The target is an SHSP domain-containing protein.

Target sequence: MAWNMLLFRVGGEGLRLMRLTRGVIVDEDSENLYIYVMLPGFRKEDIEVYTNGRIVRIEAKVPEVLKKFVRSEKIVRRIPITSTVDVDKAKSRFENGLLMVTLPKKAKGKKIAVE

Starting minibinder: MPLSDEEILRKYAGLSAEELGRRIVEAEAAGEDPEEYYVMMDESDPKKGDAIKQAYLRFWAEARQ

Co-folded model of the target and the binder:
């Protein structure tokens, strides 16, 4: 749970944008590893998701309205993969400022059909 | 200005995979930002990147005990 950072005000004004990239939740069930990344104000077409099986790397182009607060053209967020996953079947979806990356776990064994 | 990936690779070039893996778990437990160590896991040559991940997973599992 060290990943679940609360947003807070800095200097009494608004939230600092660098905290937006720390809103990461990692969850899993028997079928998948899930990674949720909060990216409010970002557009789906400006988000890229990569993985090499060790890490999921998320690159998000900073919206123009936020560039006066963020010096970089993009933010980069990396999340370690803590399960054995099938990267070729990974999927992602972005909706309402929430990026959801789903990484199916590799089967422990192969089911052999009984005829 | 945040460091580039290349600057981070140089900054931590002298640390072993074991030390890097330990630093990740310690940073996560302390609520500190581990991002530069994640860069080392992601962007190092694949052999070192894999070694960092394996060290991280070992220390991570130990911390959950």
């Amino acid at each position: 749970m060290a990943w679940n950072m609360l947003l807070f005000r800095v200097g009494g004004e608004g939230l600092r944008l660098m905290r937006l990239t720390r809103g990461v939740i990692v969850d899993e069930d028997s079928e998948n590893l899930y990674i949720y990344v909060m990216l409010p104000g970002f557009r789906k077409e400006d988000i890229e998701v990569y993985t090499n099986g060790r890490i999921v790397r998320i690159e998000a182009k900073v919206p123009e309205v936020l560039k006066k607060f963020v010096r970089s053209e993009k933010i980069v967020r990396r999340i370690p993969i803590t399960s054995t996953v099938d990267v070729d079947k990974a999927k992602s979806r972005f909706e309402n400022g929430l990026l959801m990356v789903t990484l199916p776990k590799k089967a422990k064994g192969k089911k052999i059909a009984v005829e | 200005m945040p460091l580039s990936d290349e600057e981070i690779l140089r900054k931590y070039a002298g640390l072993s995979a074991e030390e890097l893996g330990r630093r990740i778990v310690e940073a996560e437990a302390a609520g500190e930002d581990p991002e530069e160590y994640y860069v080392m896991m992601d962007e190092s040559d694949p052999k070192k990147g894999d070694a960092i991940k394996q060290a991280y997973l070992r220390f991570w599992a130990e911390a959950r005990q």

Every structure and every effect on binding described here is a computational prediction, not a measurement.

If E32->L is introduced, the predicted verdict for binding is essentially no change. Binder position 32 lies in a loop, and neither glutamate nor leucine makes lasting contact with the target, so the new hydrophobic side chain seems to have nothing to bury against.

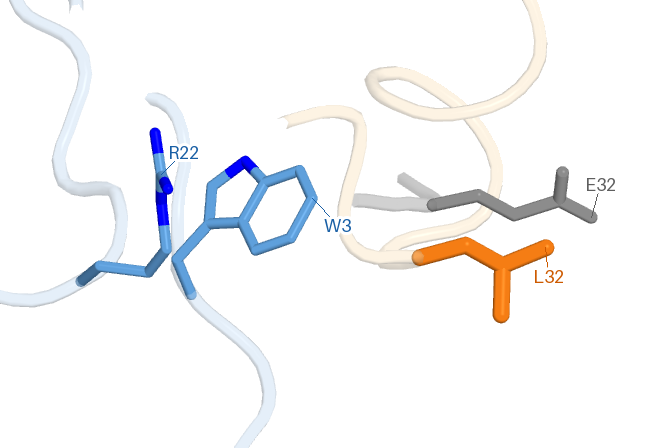
E32->L near target W3 and R22, with the old side chain gray, the new one orange and target residues blue. Only one of the repeated predictions is pictured each time, with dashes for its possible hydrogen bonds; some don't hold up in repeat predictions, and the text doesn't count them.

Probably, E32->S with G49->M leaves the binder holding the target less tightly, as modelled. S32 stays out of contact, while M49 in helix 4 rests against target R54, which glycine only grazed. Binder K53 gains a hydrogen bond to the R54 backbone, but M41 loses its backbone hydrogen bond to R54 and its packing against target I55, and binder D42 loses a hydrogen bond to target N52. The added bulk may unsettle helix 3.

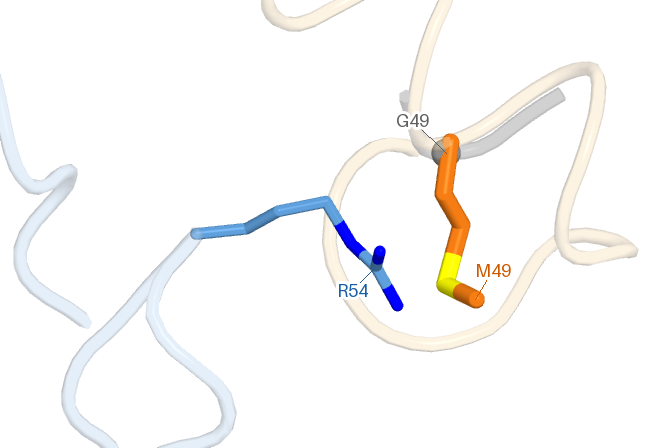
G49->M beside target R54.

If K53->H goes ahead, the incumbent, still the starting design, is predicted to be outperformed. In helix 4, histidine keeps lysine's packing against target R54 and its hydrogen bond to the target I81 backbone, giving up the one to G53. Binder M41 trades target P80 for R54, and binder Y56 reaches target T82. Shedding a positive charge beside an arginine plausibly helps. H53 is carried forward.

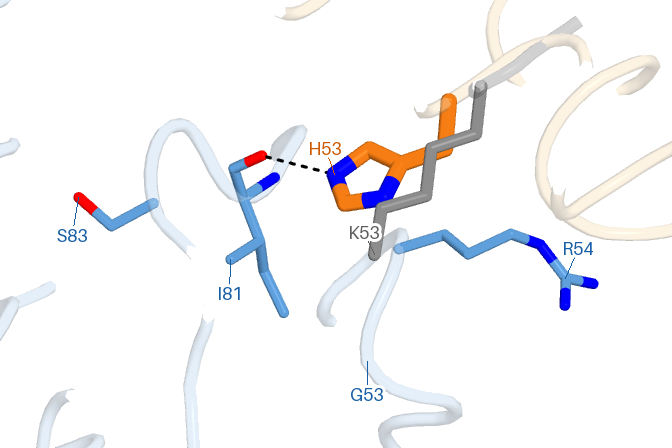
K53->H among target G53, R54, I81 and S83.

Applied to the new incumbent, D42->H disfavors computed binding. The helix 3 aspartate forms salt bridges with target R57 and R78. Histidine still touches both but makes neither bridge, and neighbouring binder E43 loses its bridge to R57. These arginines appear to want a carboxylate here.

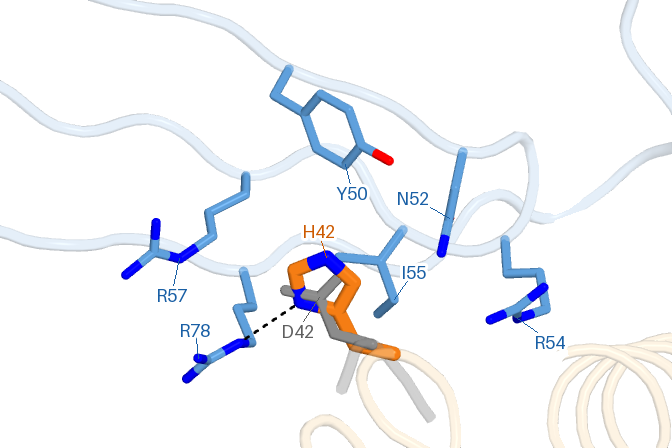
D42->H with target N52, R54, I55, R57 and R78.

The candidate with G49->A and D50->Y is set against the incumbent, and its predicted binding is inferior. Alanine, like glycine, hardly reaches target R54, and tyrosine reduces the D50 salt bridge with that arginine to a glancing touch. The binder shifts, and its M41 lets go of R54. The lost bridge is a reasonable suspect, though the two helix 4 mutations are not separated.

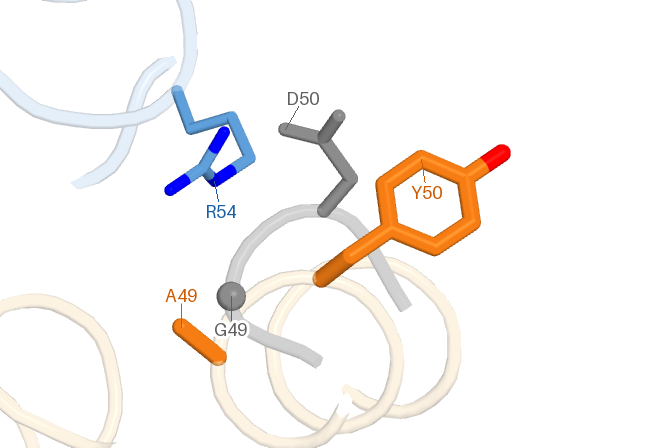
G49->A and D50->Y beside target R54.

With V39->K and M41->E introduced, the computed verdict is severe impairment. In the incumbent's helix 3, V39 lies against target R78 and M41 against target R54 and I55. The candidate cannot be placed reliably on the target, so its contacts are unknown. Both mutations put charge where there was nonpolar packing, and the lysine may also repel R78.

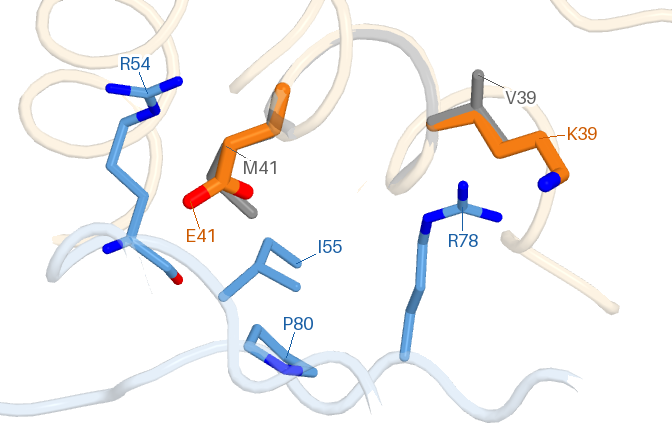
V39->K and M41->E laid onto the incumbent's pose, with target R54, I55, R78 and P80.

D5->E is expected to leave the binder holding on about as tightly. Either acid reaches from helix 1 to form a salt bridge with target R78. New links from binder D33 to target R22 and binder Y38 to target R19 bring no evident benefit, and D5 stays.

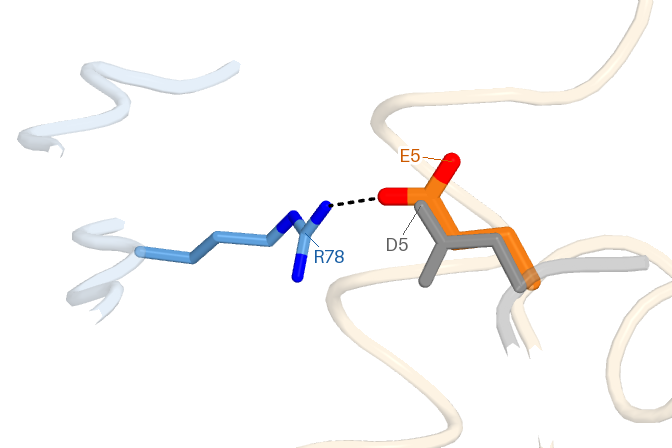
D5->E beside target R78.

If D50->N and W60->R go ahead, the incumbent is predicted to be surpassed. N50 replaces the salt bridge to target R54 with a hydrogen bond and packing, while R60, further along helix 4, lies against target T82 as tryptophan did. Binder M41 regains target P80, and binder Y38 loses target I55. These exchanges do not clearly explain the gain or assign it to either mutation. Both are kept.

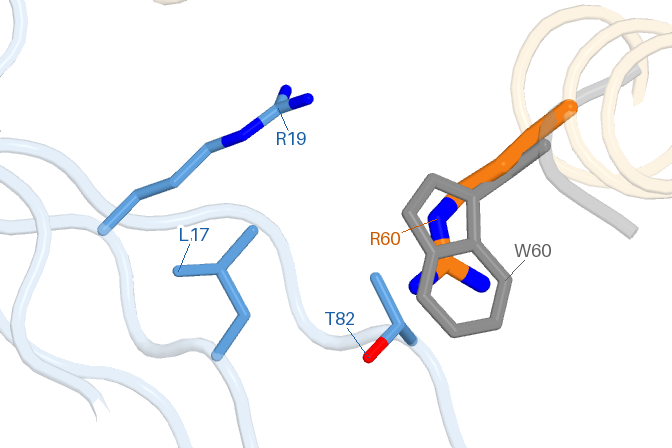
W60->R with target L17, R19 and T82.

Applied to this incumbent, G31->V strongly disfavors predicted binding. The loop glycine only brushes target W3, yet with valine no dependable binding arrangement emerges. So faint a contact explains little; perhaps the loop needs a backbone conformation or a tight space that suits glycine and excludes a branched side chain.

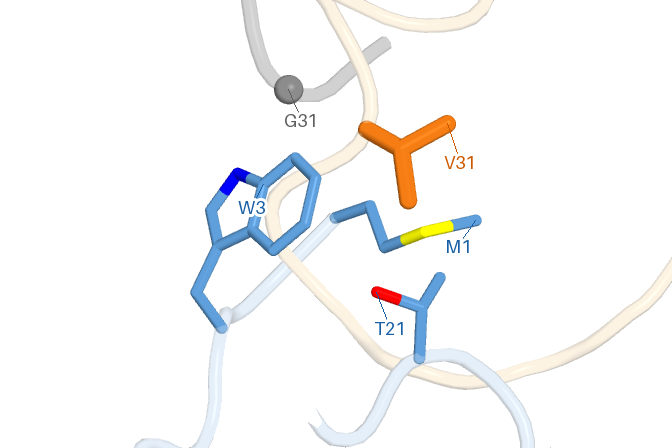
G31->V laid onto the incumbent's pose, near target M1, W3 and T21.

Set against the incumbent, the Y38->I candidate is inferior in modelled binding. Isoleucine in helix 3 still meets target R78 and P80, but binder M41 comes away from target I55. The broad aromatic ring may fill this patch and support its neighbour better than a short, branched chain.

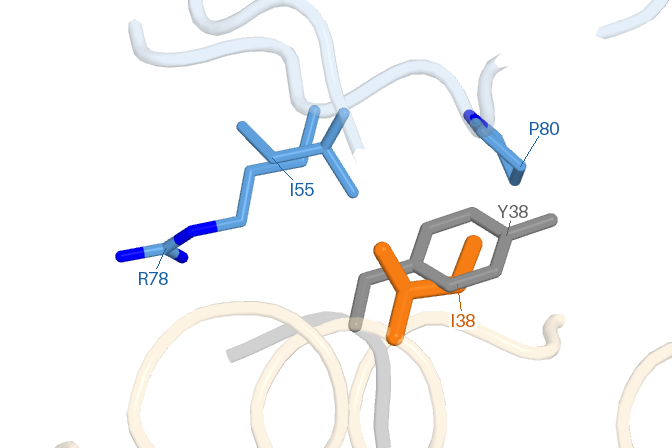
Y38->I with target I55, R78 and P80.

If V39->Y is introduced, the predicted verdict is little change. Tyrosine takes over valine's packing against target R78, while binder D5 loses its bridge to that arginine and binder M41 its packing against target R54. The position apparently has room for a ring without profiting from it, and V39 remains.

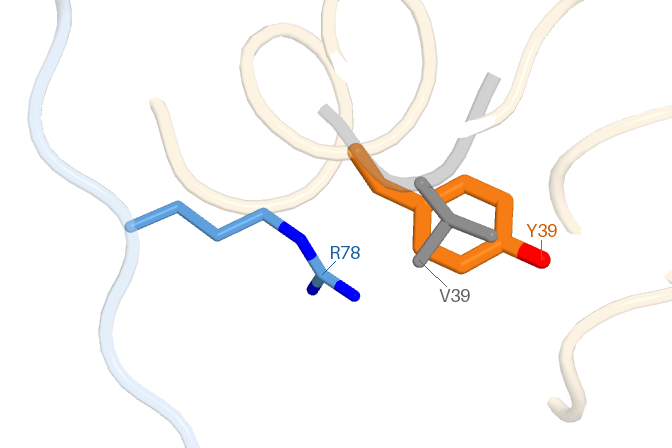
V39->Y beside target R78.

M41->E alone probably loosens binding, according to the prediction. Glutamate retains the backbone hydrogen bond to target R54 and the contact with I55, but not methionine's packing against R54 and P80. Binder D42 also loses its backbone bond to R54. Even next to an arginine, this position seems to need nonpolar surface more than negative charge.

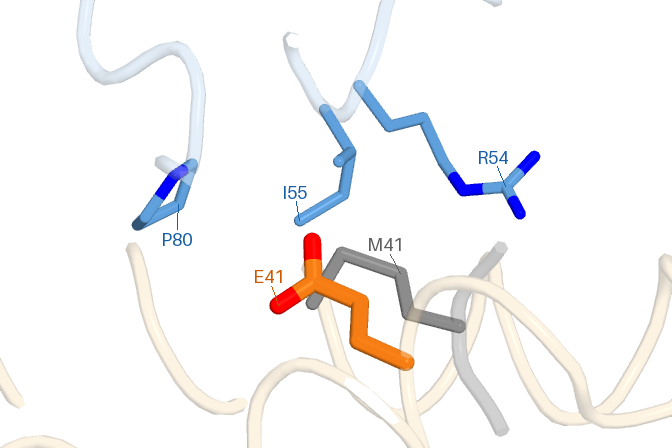
M41->E with target R54, I55 and P80.

If E43->R and N50->D go ahead, the incumbent is expected to be roughly matched. In helix 3, R43 abandons the glutamate's salt bridges to target R57 and R78 and finds no stable partner, while D50 restores the bridge to target R54. Loss and gain may cancel, or both may be small. Neither mutation is kept.

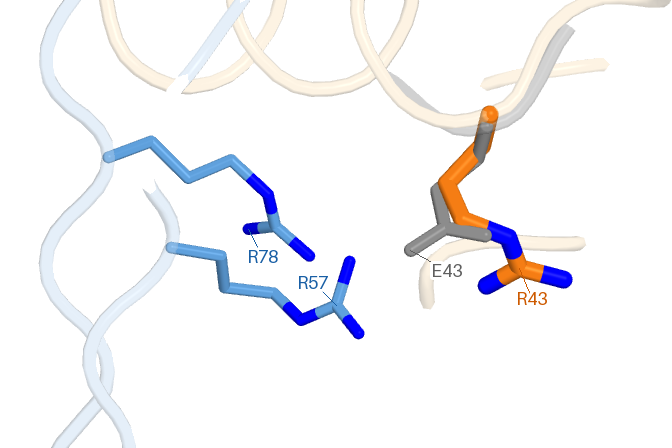
E43->R with target R57 and R78.

Applied to the incumbent, H53->F disfavors modelled binding. Phenylalanine sits against target R54 and I81 but cannot make histidine's hydrogen bond to the I81 backbone, and binder M41 and D42 both lose their backbone bonds to R54. Since lysine also bonded to I81, a hydrogen-bonding side chain looks more useful here than a ring alone.

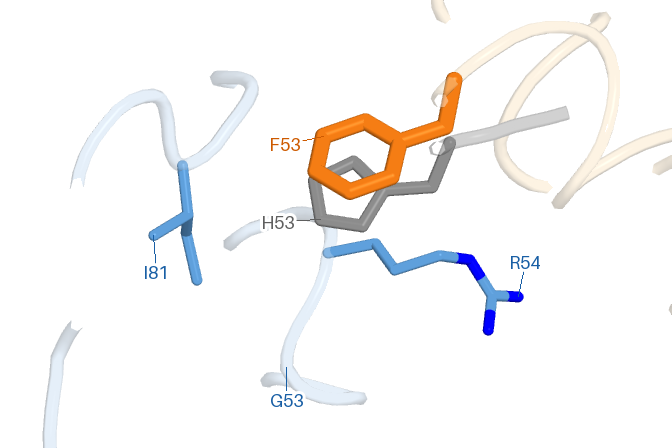
H53->F with target G53, R54 and I81.

The candidate with D33->T and E35->D is compared with the incumbent, and its predicted binding is superior. Loop residue 33 leaves target M1 and its salt bridge with R22 to settle against target T21. The shorter acid at 35, in helix 3, switches from target R78 to R22, and binder Y38 regains target I55 as M41 leaves P80. This may distribute the acids better, since R78 already has binder D5, D42 and E43 as partners. Neither mutation is tested alone, and both are carried forward.

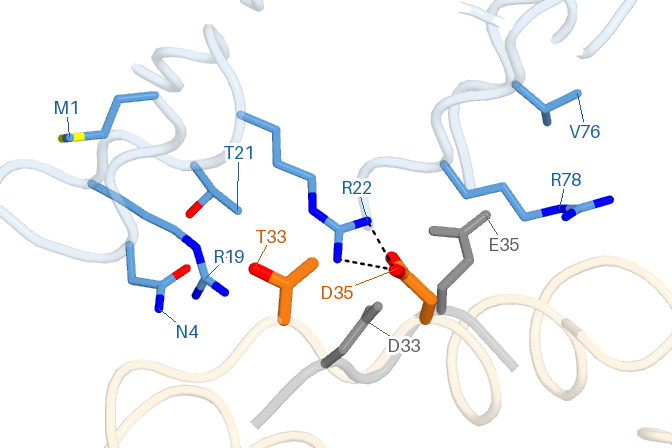
D33->T and E35->D with target residues including M1, T21, R22 and R78.

When E43->R and N50->D are introduced into this new incumbent, the computed verdict is again no real change. R43 loses both salt bridges and now sits near the like charge of target R78, while D50 turns a hydrogen bond with target R54 into a salt bridge. The E43 bridges seem dispensable, at least with D50 present. The incumbent stays.

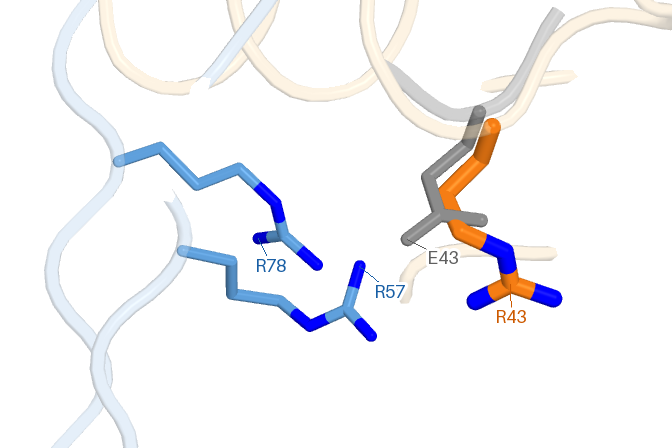
E43->R beside target R57 and R78.

Together, E28->R and D42->F are predicted to leave the binder holding far less tightly. E28, in helix 2, only skims target R19 and P80, whereas D42 hydrogen-bonds to target N52 and R54 and bridges R57 and R78. The candidate has no trustworthy placement from which to read new contacts. Losing the aspartate is a likely cause, given D42->H, but a new arginine near R19 could add to the damage.

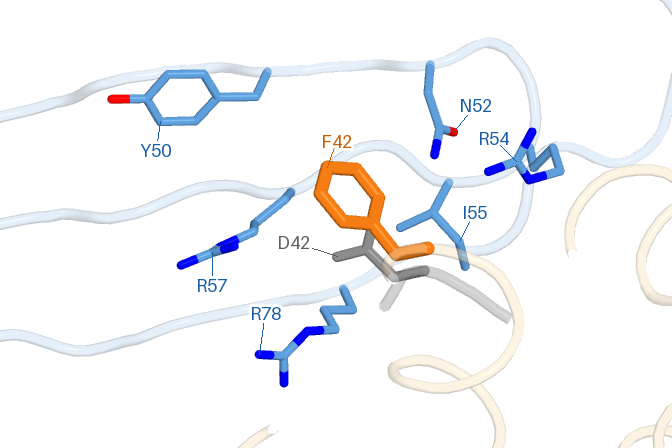
D42->F laid onto the incumbent's pose, with target N52, R54, I55, R57 and R78.

The best design carries D33->T, E35->D, D50->N, K53->H and W60->R. It is predicted to bind far better than the starting design, with a confidently modelled interface.

Final sequence: MPLSDEEILRKYAGLSAEELGRRIVEAEAAGETPDEYYVMMDESDPKKGNAIHQAYLRFRAEARQ

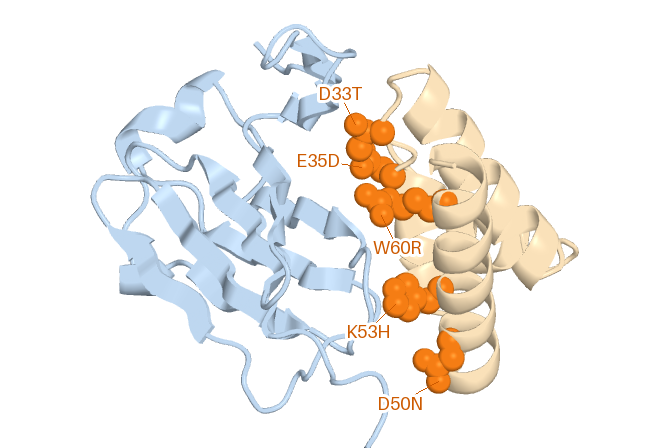
The final complex, with the target pale blue, the binder pale orange and the side chains that differ from the start as orange spheres.

The predictions favor a binder that meets this target's arginines with well-placed acids and covers the nonpolar surface beside them. Helix 3 carries much of that work: aspartate at 42 faces target R57 and R78, while tyrosine at 38 and methionine at 41 together cover target I55, P80, R54 and R78. Binder position 39 accepts valine or tyrosine, position 5 accepts either acid, and E43 looks negotiable. Threonine at 33 and aspartate at 35 are favored as a pair, against target T21 and R22.

In helix 4, the predictions prefer histidine at 53, bonded to the target I81 backbone, and a polar partner for target R54 at 50, with binder Y56, L57 and R60 lying along target T82. They argue against replacing D42 with a ring, charging position 41, trading Y38 for isoleucine, removing the hydrogen bond at 53 or putting valine in place of loop G31. Enlarging binder G49 also looks unpromising, though that evidence comes only from paired mutations.